# Reshaping a nanobody against ectoine dioxygenase

The starting design was a 118-residue nanobody set against helices and neighbouring loops of ectoine dioxygenase from Alphaproteobacteria.

Target sequence: MKLSEIQIDDFNSDGYLFLPKLFSDAEIDVLRAELPRIFSLHREEIERDEISEEIRGAFAMHQYSTTFAALLRHPRLLEPAHQILGSDVYCHQFKIITKQPFGKLDFPWHQDFASWHAHDGMPEPKAMNYAVFLDDVNEFNGPIAFIPGSHREGELASEAETLPGITPLYTMNAETIATLVEKNGIVSPKGPAGSAVFFHSCMAHTSAPNISPWPRNIVYLTCNRTDNFIRTPTRPYYYAGHDFEPIFPLPDNCLSTGDHVQRPAT

Starting nanobody: QVQLVETGGGLVQPGGSLKLSCAASGSLFIFYRMGWYRQAPGKQRELVATMHNKSPLISEDSVKGRFTISRDNAKNTVYLQMNSLKPEDTAVYYCNAKAVESLSEHYWGQGTQVTVSS

Backbone model:
């Protein structure tokens, strides 16, 4: 799938692009059906709260799920990445973030590039994220919030913060956020399962805890340009990818149900 | 739904200035990203500038330093100040509004002609 010129203009202006129902209900059902198996695995890539043992998510699912390996290479994600970034890409990070009903998981305001630059030596903010909704996302179950246009400010001041039981994060202070919101406003894309949001590596974003009885599973894919590969790959591969080979799209029907995922297009 | 009406186009000499206005009616103006596109004869429509609330962005490199976008939320109006005009700025200029969170729908004005010639 190729983005229109207007959609590319929207991404460049706003720093994000919301695509409702990018994936069908049937395609989402295939992905959701894998979640119980993935979360039951005894692997270090499966994240749990240290005290409650509540599932927080999973990293690098493409290494242990053929279904998620197909999503990583989906043309509806990769073709837009080539249009926006203008080059071949590799997988920098691939994860599911699970916000359990009434759970306490939150993510303070941050820009992802701050961490990738400081920890992994990513040279330039020539990466982007995809967030694919595996559940309906509403105002109560922990939607992602963005400050439109904040990606054009570049990397802003932040502090390294080690949060209990989660990846270290470079968090932005309230004064910086207040200034950005005063200029640009704040938005929070919401919609049915199968919707996606693409966003720039320097977007200021956050998500609050899930205060609802409904789960919120979102799959994040981070693509980085192959010529922008990380220079200091010291973190585990599932936080910062060590395979810099370009990834290429599968057929558009690679998430089909009822048959098999690899049958030839006719 | 929002309706957009452009004014301020016309014929101007090279080096001259024009100020385009776009009056918006209908829904809550402050929840829209406002912008200007232009389409020259035989060319595709291109984004010139956008504005969230107080944050302007000039998107077209050839007009940086010459064009300024602004908005007056009390009047539901967005402006494009065009200075140091060149013949290559000749185009139909379209006002654009996009609701930032919802359906990603774009609304367009009818356009106003800007002609830069001696």
């Amino acid at each position: 799938m190729k983005l229109s010129e207007i959609q590319i203009d929207d991404f460049n202006s706003d720093g994000y692009l919301f695509l409702p129902k990018l994936f069908s209900d049937a395609e989402i059902d295939v992905l959701r059906a894998e979640l119980p198996r993935i979360f039951s695995l005894h692997r270090e890539e499966i994240e749990r709260d240290e005290i409650s043992e509540e599932i927080r998510g999973a990293f690098a699912m493409h290494q242990y799920s053929t279904t998620f390996a197909a999503l990583l290479r989906h043309p509806r994600l990769l073709e837009p990445a080539h249009q926006i970034l203008g080059s071949d890409v590799y997988c920098h990070q691939f994860k599911i973030i699970t916000k359990q009903p009434f759970g306490k998981l939150d993510f303070p305001w941050h820009q992802d590039f701050a961490s990738w630059h400081a920890h992994d030596g990513m040279p330039e903010p020539k990466a982007m994220n995809y967030a694919v909704f595996l559940d309906d996302v509403n105002e109560f179950n922990g939607p992602i919030a963005f400050i439109p246009g904040s990606h054009r400010e570049g990397e802003l001041a932040s502090e390294a913060e080690t949060l209990p039981g989660i990846t270290p994060l470079y968090t932005m202070n309230a004064e910086t956020i207040a200034t950005l919101v005063e200029k640009n406003g704040i938005v929070s894309p919401k919609g049915p399962a199968g919707s996606a949001v693409f966003f720039h590596s320097c977007m200021a974003h956050t998500s609050a805890p899930n205060i609802s009885p409904w789960p919120r599973n979102i799959v994040y894919l981070t693509c980085n340009r192959t010529d922008n590969f990380i220079r200091t790959p010291t973190r585990p591969y599932y936080y910062a990818g060590h395979d810099f080979e370009p990834i290429f799209p599968l057929p558009d029907n690679c998430l089909s149900t009822g048959d098999h995922v690899q049958r030839p297009a006719t | 739904q929002v309706q957009l009406v452009e004014t301020g186009g016309g014929l101007v000499q090279p080096g001259g200035s024009l100020k385009l206005s776009c009056a918006a009616s209908g829904s809550l103006f402050i929840f829209y990203r406002m912008g200007w596109y232009r389409q020259a004869p035989g060319k595709q429509r291109e984004l010139v500038a956008t504005m969230h609330n107080k944050s302007p962005l000039i998107s077209e490199d050839s007009v940086k330093g010459r064009f300024t976008i602004s908005r007056d939320n009390a009047k539901n109006t967005v402006y494009l100040q065009m200075n140091s005009l060149k013949p290559e700025d000749t185009a139909v200029y379209y006002c654009n509004a996009k609701a930032v969170e919802s359906l990603s729908e774009h609304y367009w004005g009818q356009g106003t002609q800007v002609t830069v010639s001696s």

Residues are numbered sequentially along each chain, without an antibody numbering scheme. The nanobody's Arg33 (CDR1), His52 (CDR2), Lys98 and His106 (CDR3) converged on an acidic patch formed by target Asp10 and Asp14. CDR2 also reached target Glu182 to Asn184, and CDR3 lay along Val187 and Ser188.

All structures and outcomes were computed rather than measured, with each effect inferred from a predicted interface score. Every round altered the best design so far, called the template.

## Round 1: Arg33Lys

The nanobody's Arg33 formed salt bridges with target Asp10 and Asp14. With lysine there, the modelled interface deteriorated sharply, and no reliable binding arrangement emerged. Charge alone seemed insufficient: arginine's broad guanidinium group can probably span neighbouring carboxylates better than lysine's single amine.

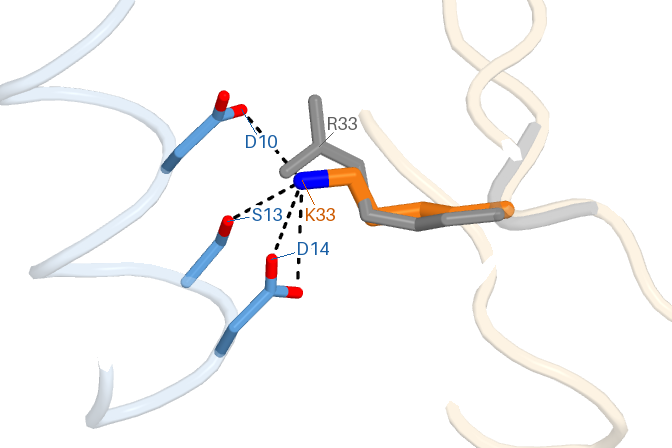
Arg33Lys beside target Asp10 and Asp14, with the old side chain gray, the new one orange and target residues blue. In every panel, a dashed line is a polar contact in that particular model; the text follows the consensus of the predictions, so the two can differ.

## Round 2: Lys54Tyr, Glu101Trp and His106Arg

Lys54 paired with target Glu182 and hydrogen-bonded to Lys183 through the backbone. Glu101 touched target Val187 and Ser188 and paired with Lys190, while His106 met Ile6 and Asp10. The variant was far inferior by the score. Its placement was uncertain, and no single change could be blamed.

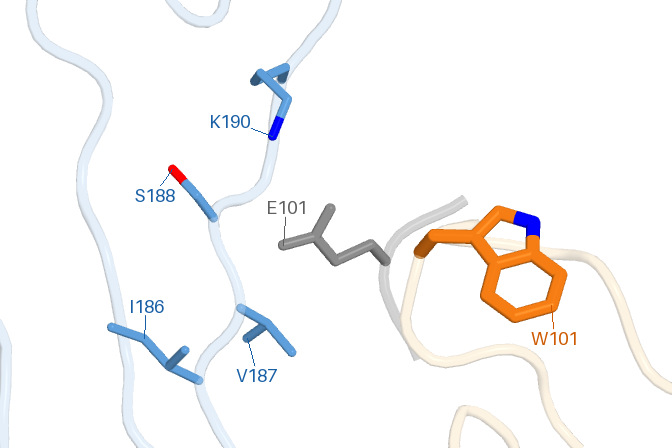
Glu101Trp near target Val187, Ser188 and Lys190, with the variant laid onto the earlier pose.

## Round 3: Lys54Asp

This change reversed the charge facing target Glu182. It was expected to reduce affinity. Asp54 kept the backbone bond to Lys183 but lost the salt bridge, and placing one carboxylate near another was probably unfavourable.

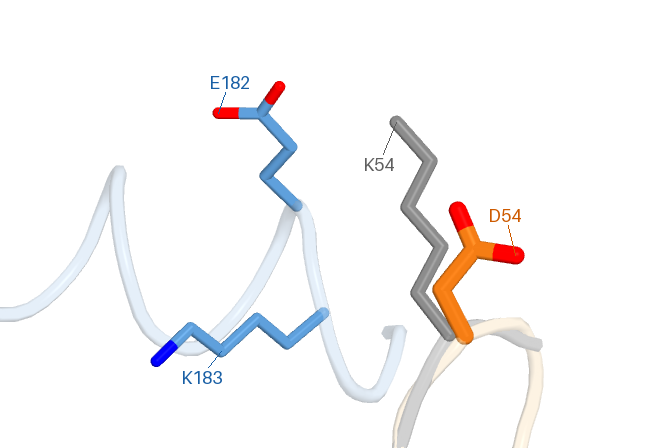
Lys54Asp beside target Glu182 and Lys183.

## Round 4: Leu57Val, Lys98Leu and Glu101Leu

Leu57 rested against target Ser13 and Arg152, Lys98 touched Asp10 and paired with Asp14, and Glu101 paired with Lys190. The modelled interface deteriorated greatly, leaving no dependable docking position. Removing two charged partners may have mattered, but the changes were not separated.

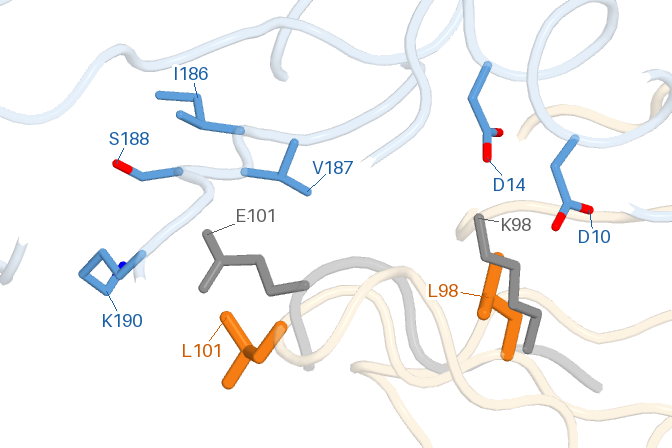
Glu101Leu and Lys98Leu with target Asp10, Asp14, Val187 and Lys190.

## Round 5: His52Tyr, Leu57Tyr and Glu101Asp

His52 hydrogen-bonded to target Asp14 and touched Pro148. Leu57 lay against Ser13 and Arg152, and Glu101 reached Val187, Ser188 and Lys190. Together the changes improved the modelled interface, and this variant became the template.

Both tyrosines kept their predecessors' partners. The shorter Asp101 let go of the target, while the nanobody's Ser102 gained a hydrogen bond to the Lys190 backbone. Larger rings may have filled the interface better, though no change could be credited individually.

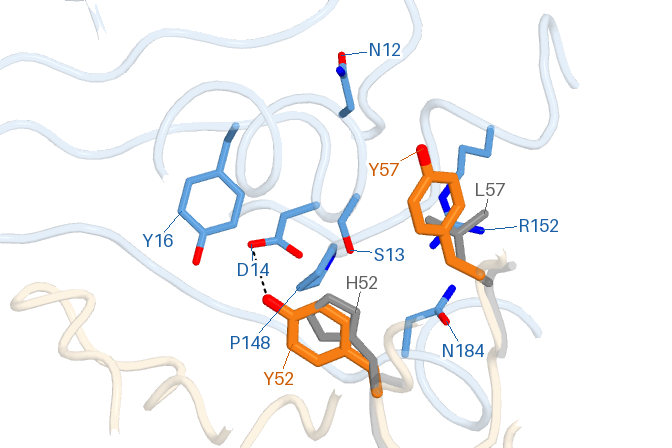
His52Tyr and Leu57Tyr near target Ser13, Asp14, Pro148 and Arg152.

## Round 6: Tyr57Arg

Tyr57 leaned on target Ser13 and Arg152. Arginine in its place was far inferior by the score. Arg57 still touched Arg152, bringing two positive charges together, and the nanobody's Thr50, Asn53 and Lys54 lost hydrogen bonds. Repulsion probably unsettled CDR2.

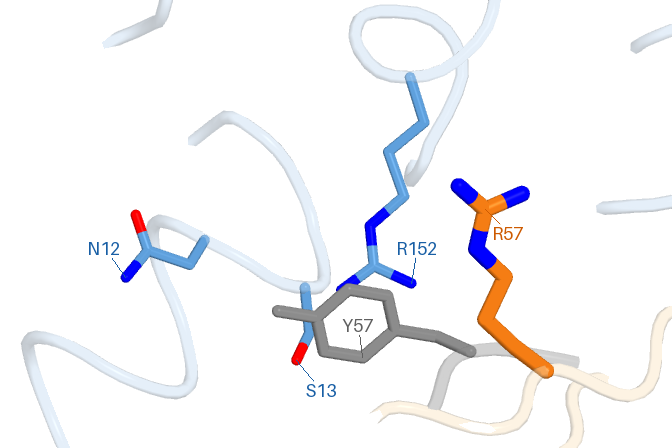
Tyr57Arg beside target Ser13 and Arg152.

## Round 7: Leu28Gly

Leu28, in CDR1, had no consistent partner on the target. Its replacement was expected to enhance affinity greatly and was carried forward. Gly28 stayed out of contact too, but the nanobody's Asn53 settled against target Lys183 and Asn184, and Ser55 gained a backbone bond to Lys183. Glycine's flexibility may have let the loops seat differently.

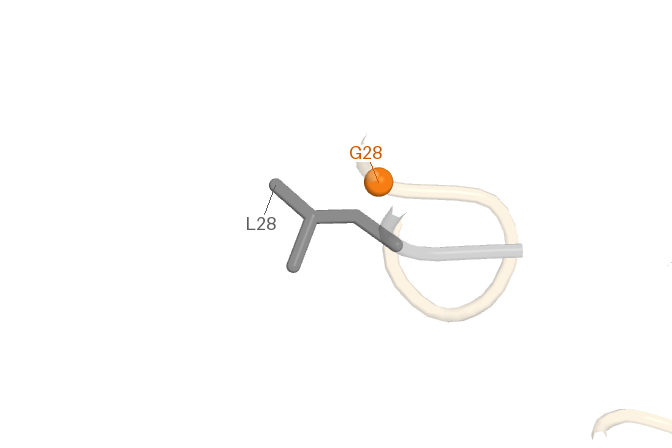
Leu28Gly, with no target residue close enough to be drawn.

## Round 8: Phe29Asp

Neighbouring Phe29 also lacked lasting target contact. The modelled interface improved with aspartate, giving a new template. Asp29 remained apart from the target, but the nanobody's Tyr32 now hydrogen-bonded to target Asp14 and Tyr16, while Thr50 and Asn53 gave up some contacts. The benefit seemed indirect, perhaps through a rearranged CDR1.

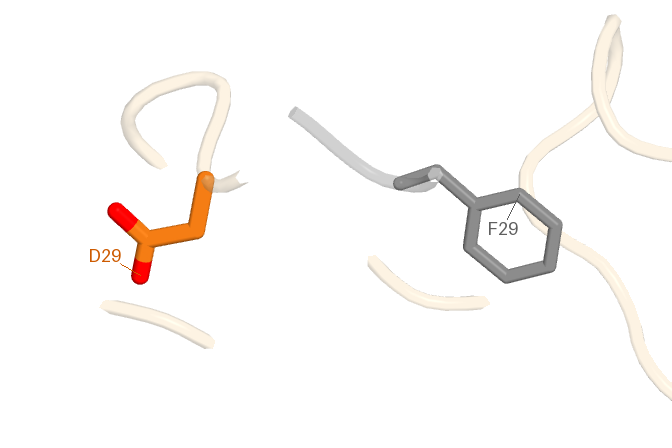
Phe29Asp, with the old binder laid onto the new pose and no target residue near enough to be drawn.

## Round 9: Asn53Gln

Asn53 made a backbone-to-backbone hydrogen bond with target Lys183. Lengthening its side chain left the score essentially unchanged, so the template stayed. Gln53 kept that bond, which plausibly depended little on the side chain.

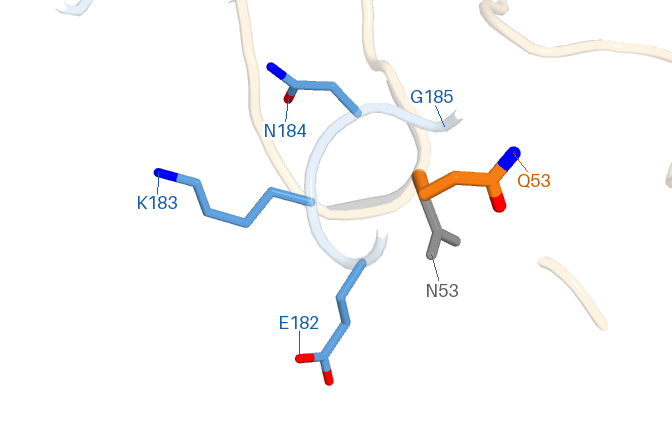
Asn53Gln alongside target Glu182, Lys183 and Asn184.

## Round 10: Tyr52Glu

Tyr52 hydrogen-bonded to target Ser13 and Asp14 and nestled against Pro148 and Asn184. Glutamate was expected to reduce affinity severely. Glu52 found a salt bridge with Arg152 but sat close to the like-charged Asp14, and contacts from the nanobody's Arg33, Leu47 and Asn53 disappeared. The new ion pair apparently could not offset repulsion and loss of the ring.

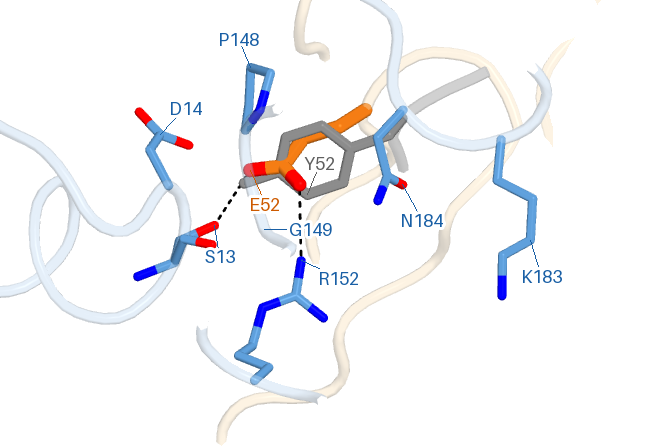
Tyr52Glu among target Ser13, Asp14, Pro148, Arg152 and Asn184.

## Round 11: Tyr57Phe

This change removed the hydroxyl from the ring against target Ser13 and Arg152. The modelled interface held level, and the template was retained. Phe57 kept both partners, suggesting that the hydroxyl contributed little.

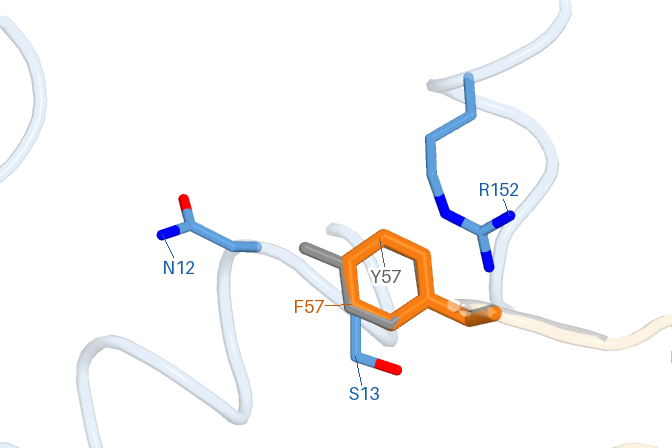
Tyr57Phe next to target Ser13 and Arg152.

## Round 12: Tyr52Ser, Ser55Tyr and Tyr57Phe

Tyr52 bonded to target Ser13 and Asp14, Ser55 adjoined Lys183, and Tyr57 touched Ser13 and Arg152. By the score, the combination was much inferior, and it could not be placed with confidence. Since Phe57 alone had been tolerated, suspicion fell on the lost ring at 52, the added bulk at 55, or both.

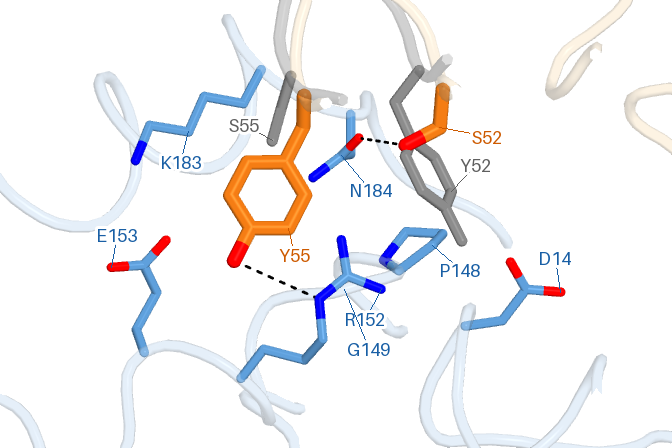
Tyr52Ser and Ser55Tyr near target Asp14, Pro148, Lys183 and Asn184.

## Round 13: Arg33Asn, Tyr52Thr and Tyr57Val

Arg33 bridged target Asp10 and Asp14, Tyr52 lay between Asp14 and Pro148, and Tyr57 met Ser13 and Arg152. Shrinking all three made the modelled interface deteriorate steeply.

Asn33 only grazed Asp14, Thr52 hydrogen-bonded to Asn184 instead, and Val57 retained just Arg152. The nanobody's Tyr32 lost its bonds to Asp14 and Tyr16. Although Lys98 gained a salt bridge to Asp14, the weakened network around that residue probably drove the decline.

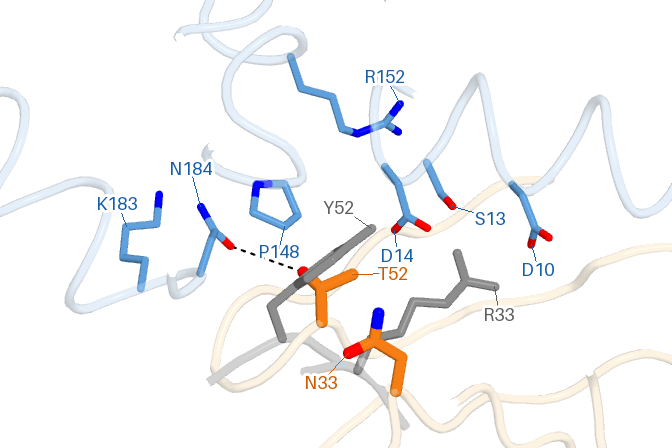
Tyr52Thr and Arg33Asn with target Asp10, Asp14, Pro148 and Asn184.

## Round 14: Tyr57Asn

Here a small amide replaced the ring facing target Ser13 and Arg152. Predicted affinity was about the same, and the change was not adopted. Asn57 touched only Arg152. Elsewhere, the nanobody's Tyr37 and Lys98 gained contacts while Arg33, Leu47 and Tyr52 lost some. An aromatic residue seemed unnecessary at 57.

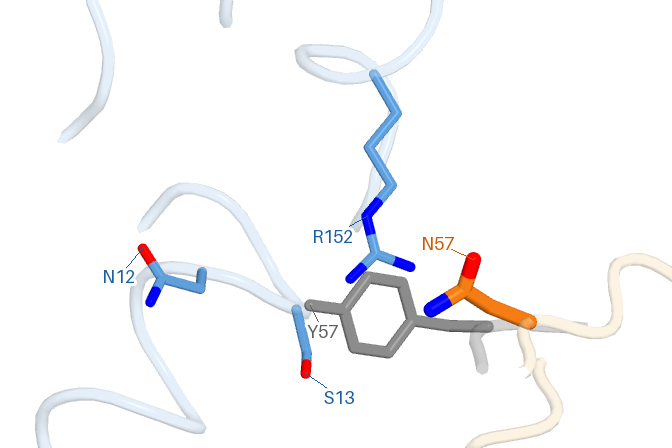
Tyr57Asn facing target Ser13 and Arg152.

## Round 15: Asp29Ala, Asn53Arg and Lys54Gly

Asp29 stood clear of the target, Asn53 and Lys54 bonded to the backbone of target Lys183, and Lys54 also paired with Glu182. The score hardly moved, and the template remained. Ala29 found no partner, while Arg53 and Gly54 preserved the backbone bonds. The salt bridge thus looked dispensable in this combination, suggesting that Asp54 had suffered mainly from repulsion.

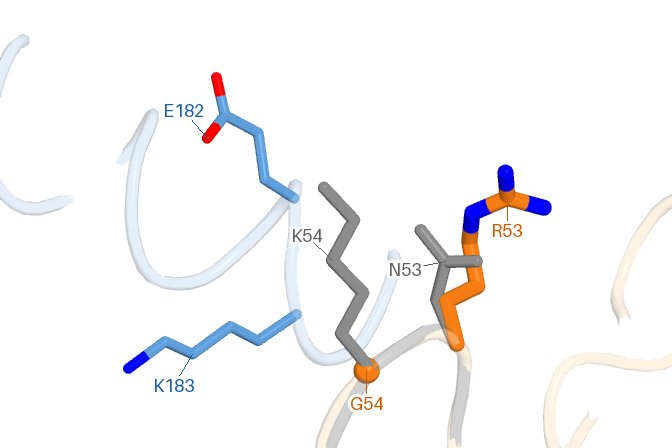
Asn53Arg and Lys54Gly beside target Glu182 and Lys183.

## Round 16: Thr50Ala

Thr50 merely brushed target Ser13. Alanine was neither superior nor inferior by the score and was not kept. Ala50 made the same slight contact, suggesting a minor role, although the nanobody's Arg33 and Ser104 lost some packing.

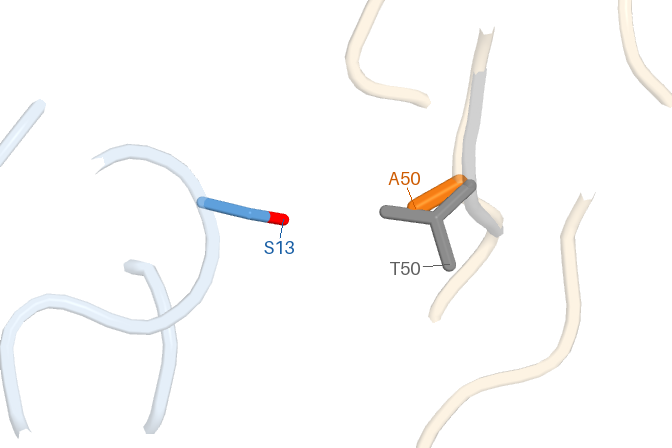
Thr50Ala near target Ser13.

## The final design

The best design came from round 8 and carried Leu28Gly, Phe29Asp, His52Tyr, Leu57Tyr and Glu101Asp. It was far superior to the start by the score, and its interface was confidently predicted.

Final nanobody: QVQLVETGGGLVQPGGSLKLSCAASGSGDIFYRMGWYRQAPGKQRELVATMYNKSPYISEDSVKGRFTISRDNAKNTVYLQMNSLKPEDTAVYYCNAKAVDSLSEHYWGQGTQVTVSS

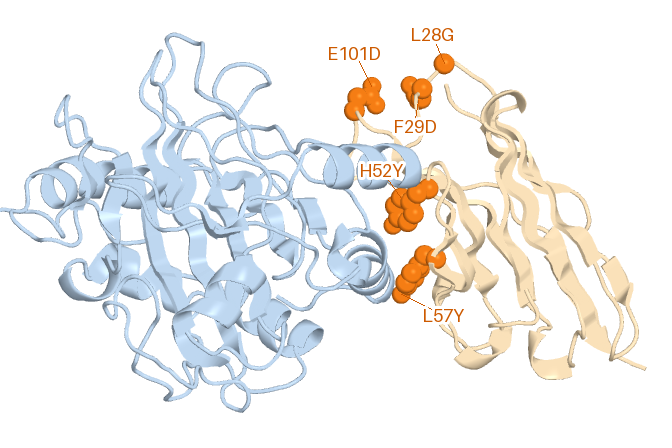
The final complex, with the target pale blue, the binder pale orange and side chains that differ from the start as orange spheres.

## What this target wants from a binder

The predictions favor a binder centred on target Asp10 and Asp14. On the nanobody, that means arginine at 33, where even lysine fell short, and a neutral hydrogen-bonding ring such as tyrosine at 52. Tyr32, Lys98 and His106 complete this network. Leu103, Ser104 and Trp108 add packing against target Phe18, Pro20 and Ile6, though these were not varied.

Binder positions 53 to 55 meet target Lys183 largely through the backbone, with latitude in the side chains at 53 and 54. Position 57 accepts tyrosine, phenylalanine or asparagine. Away from direct contact, the predictions favor glycine at 28 and a smaller residue than phenylalanine at 29.

They disfavor like charges facing each other: an acid at binder position 52 near target Asp14, an acid at 54 near Glu182, or arginine at 57 near Arg152.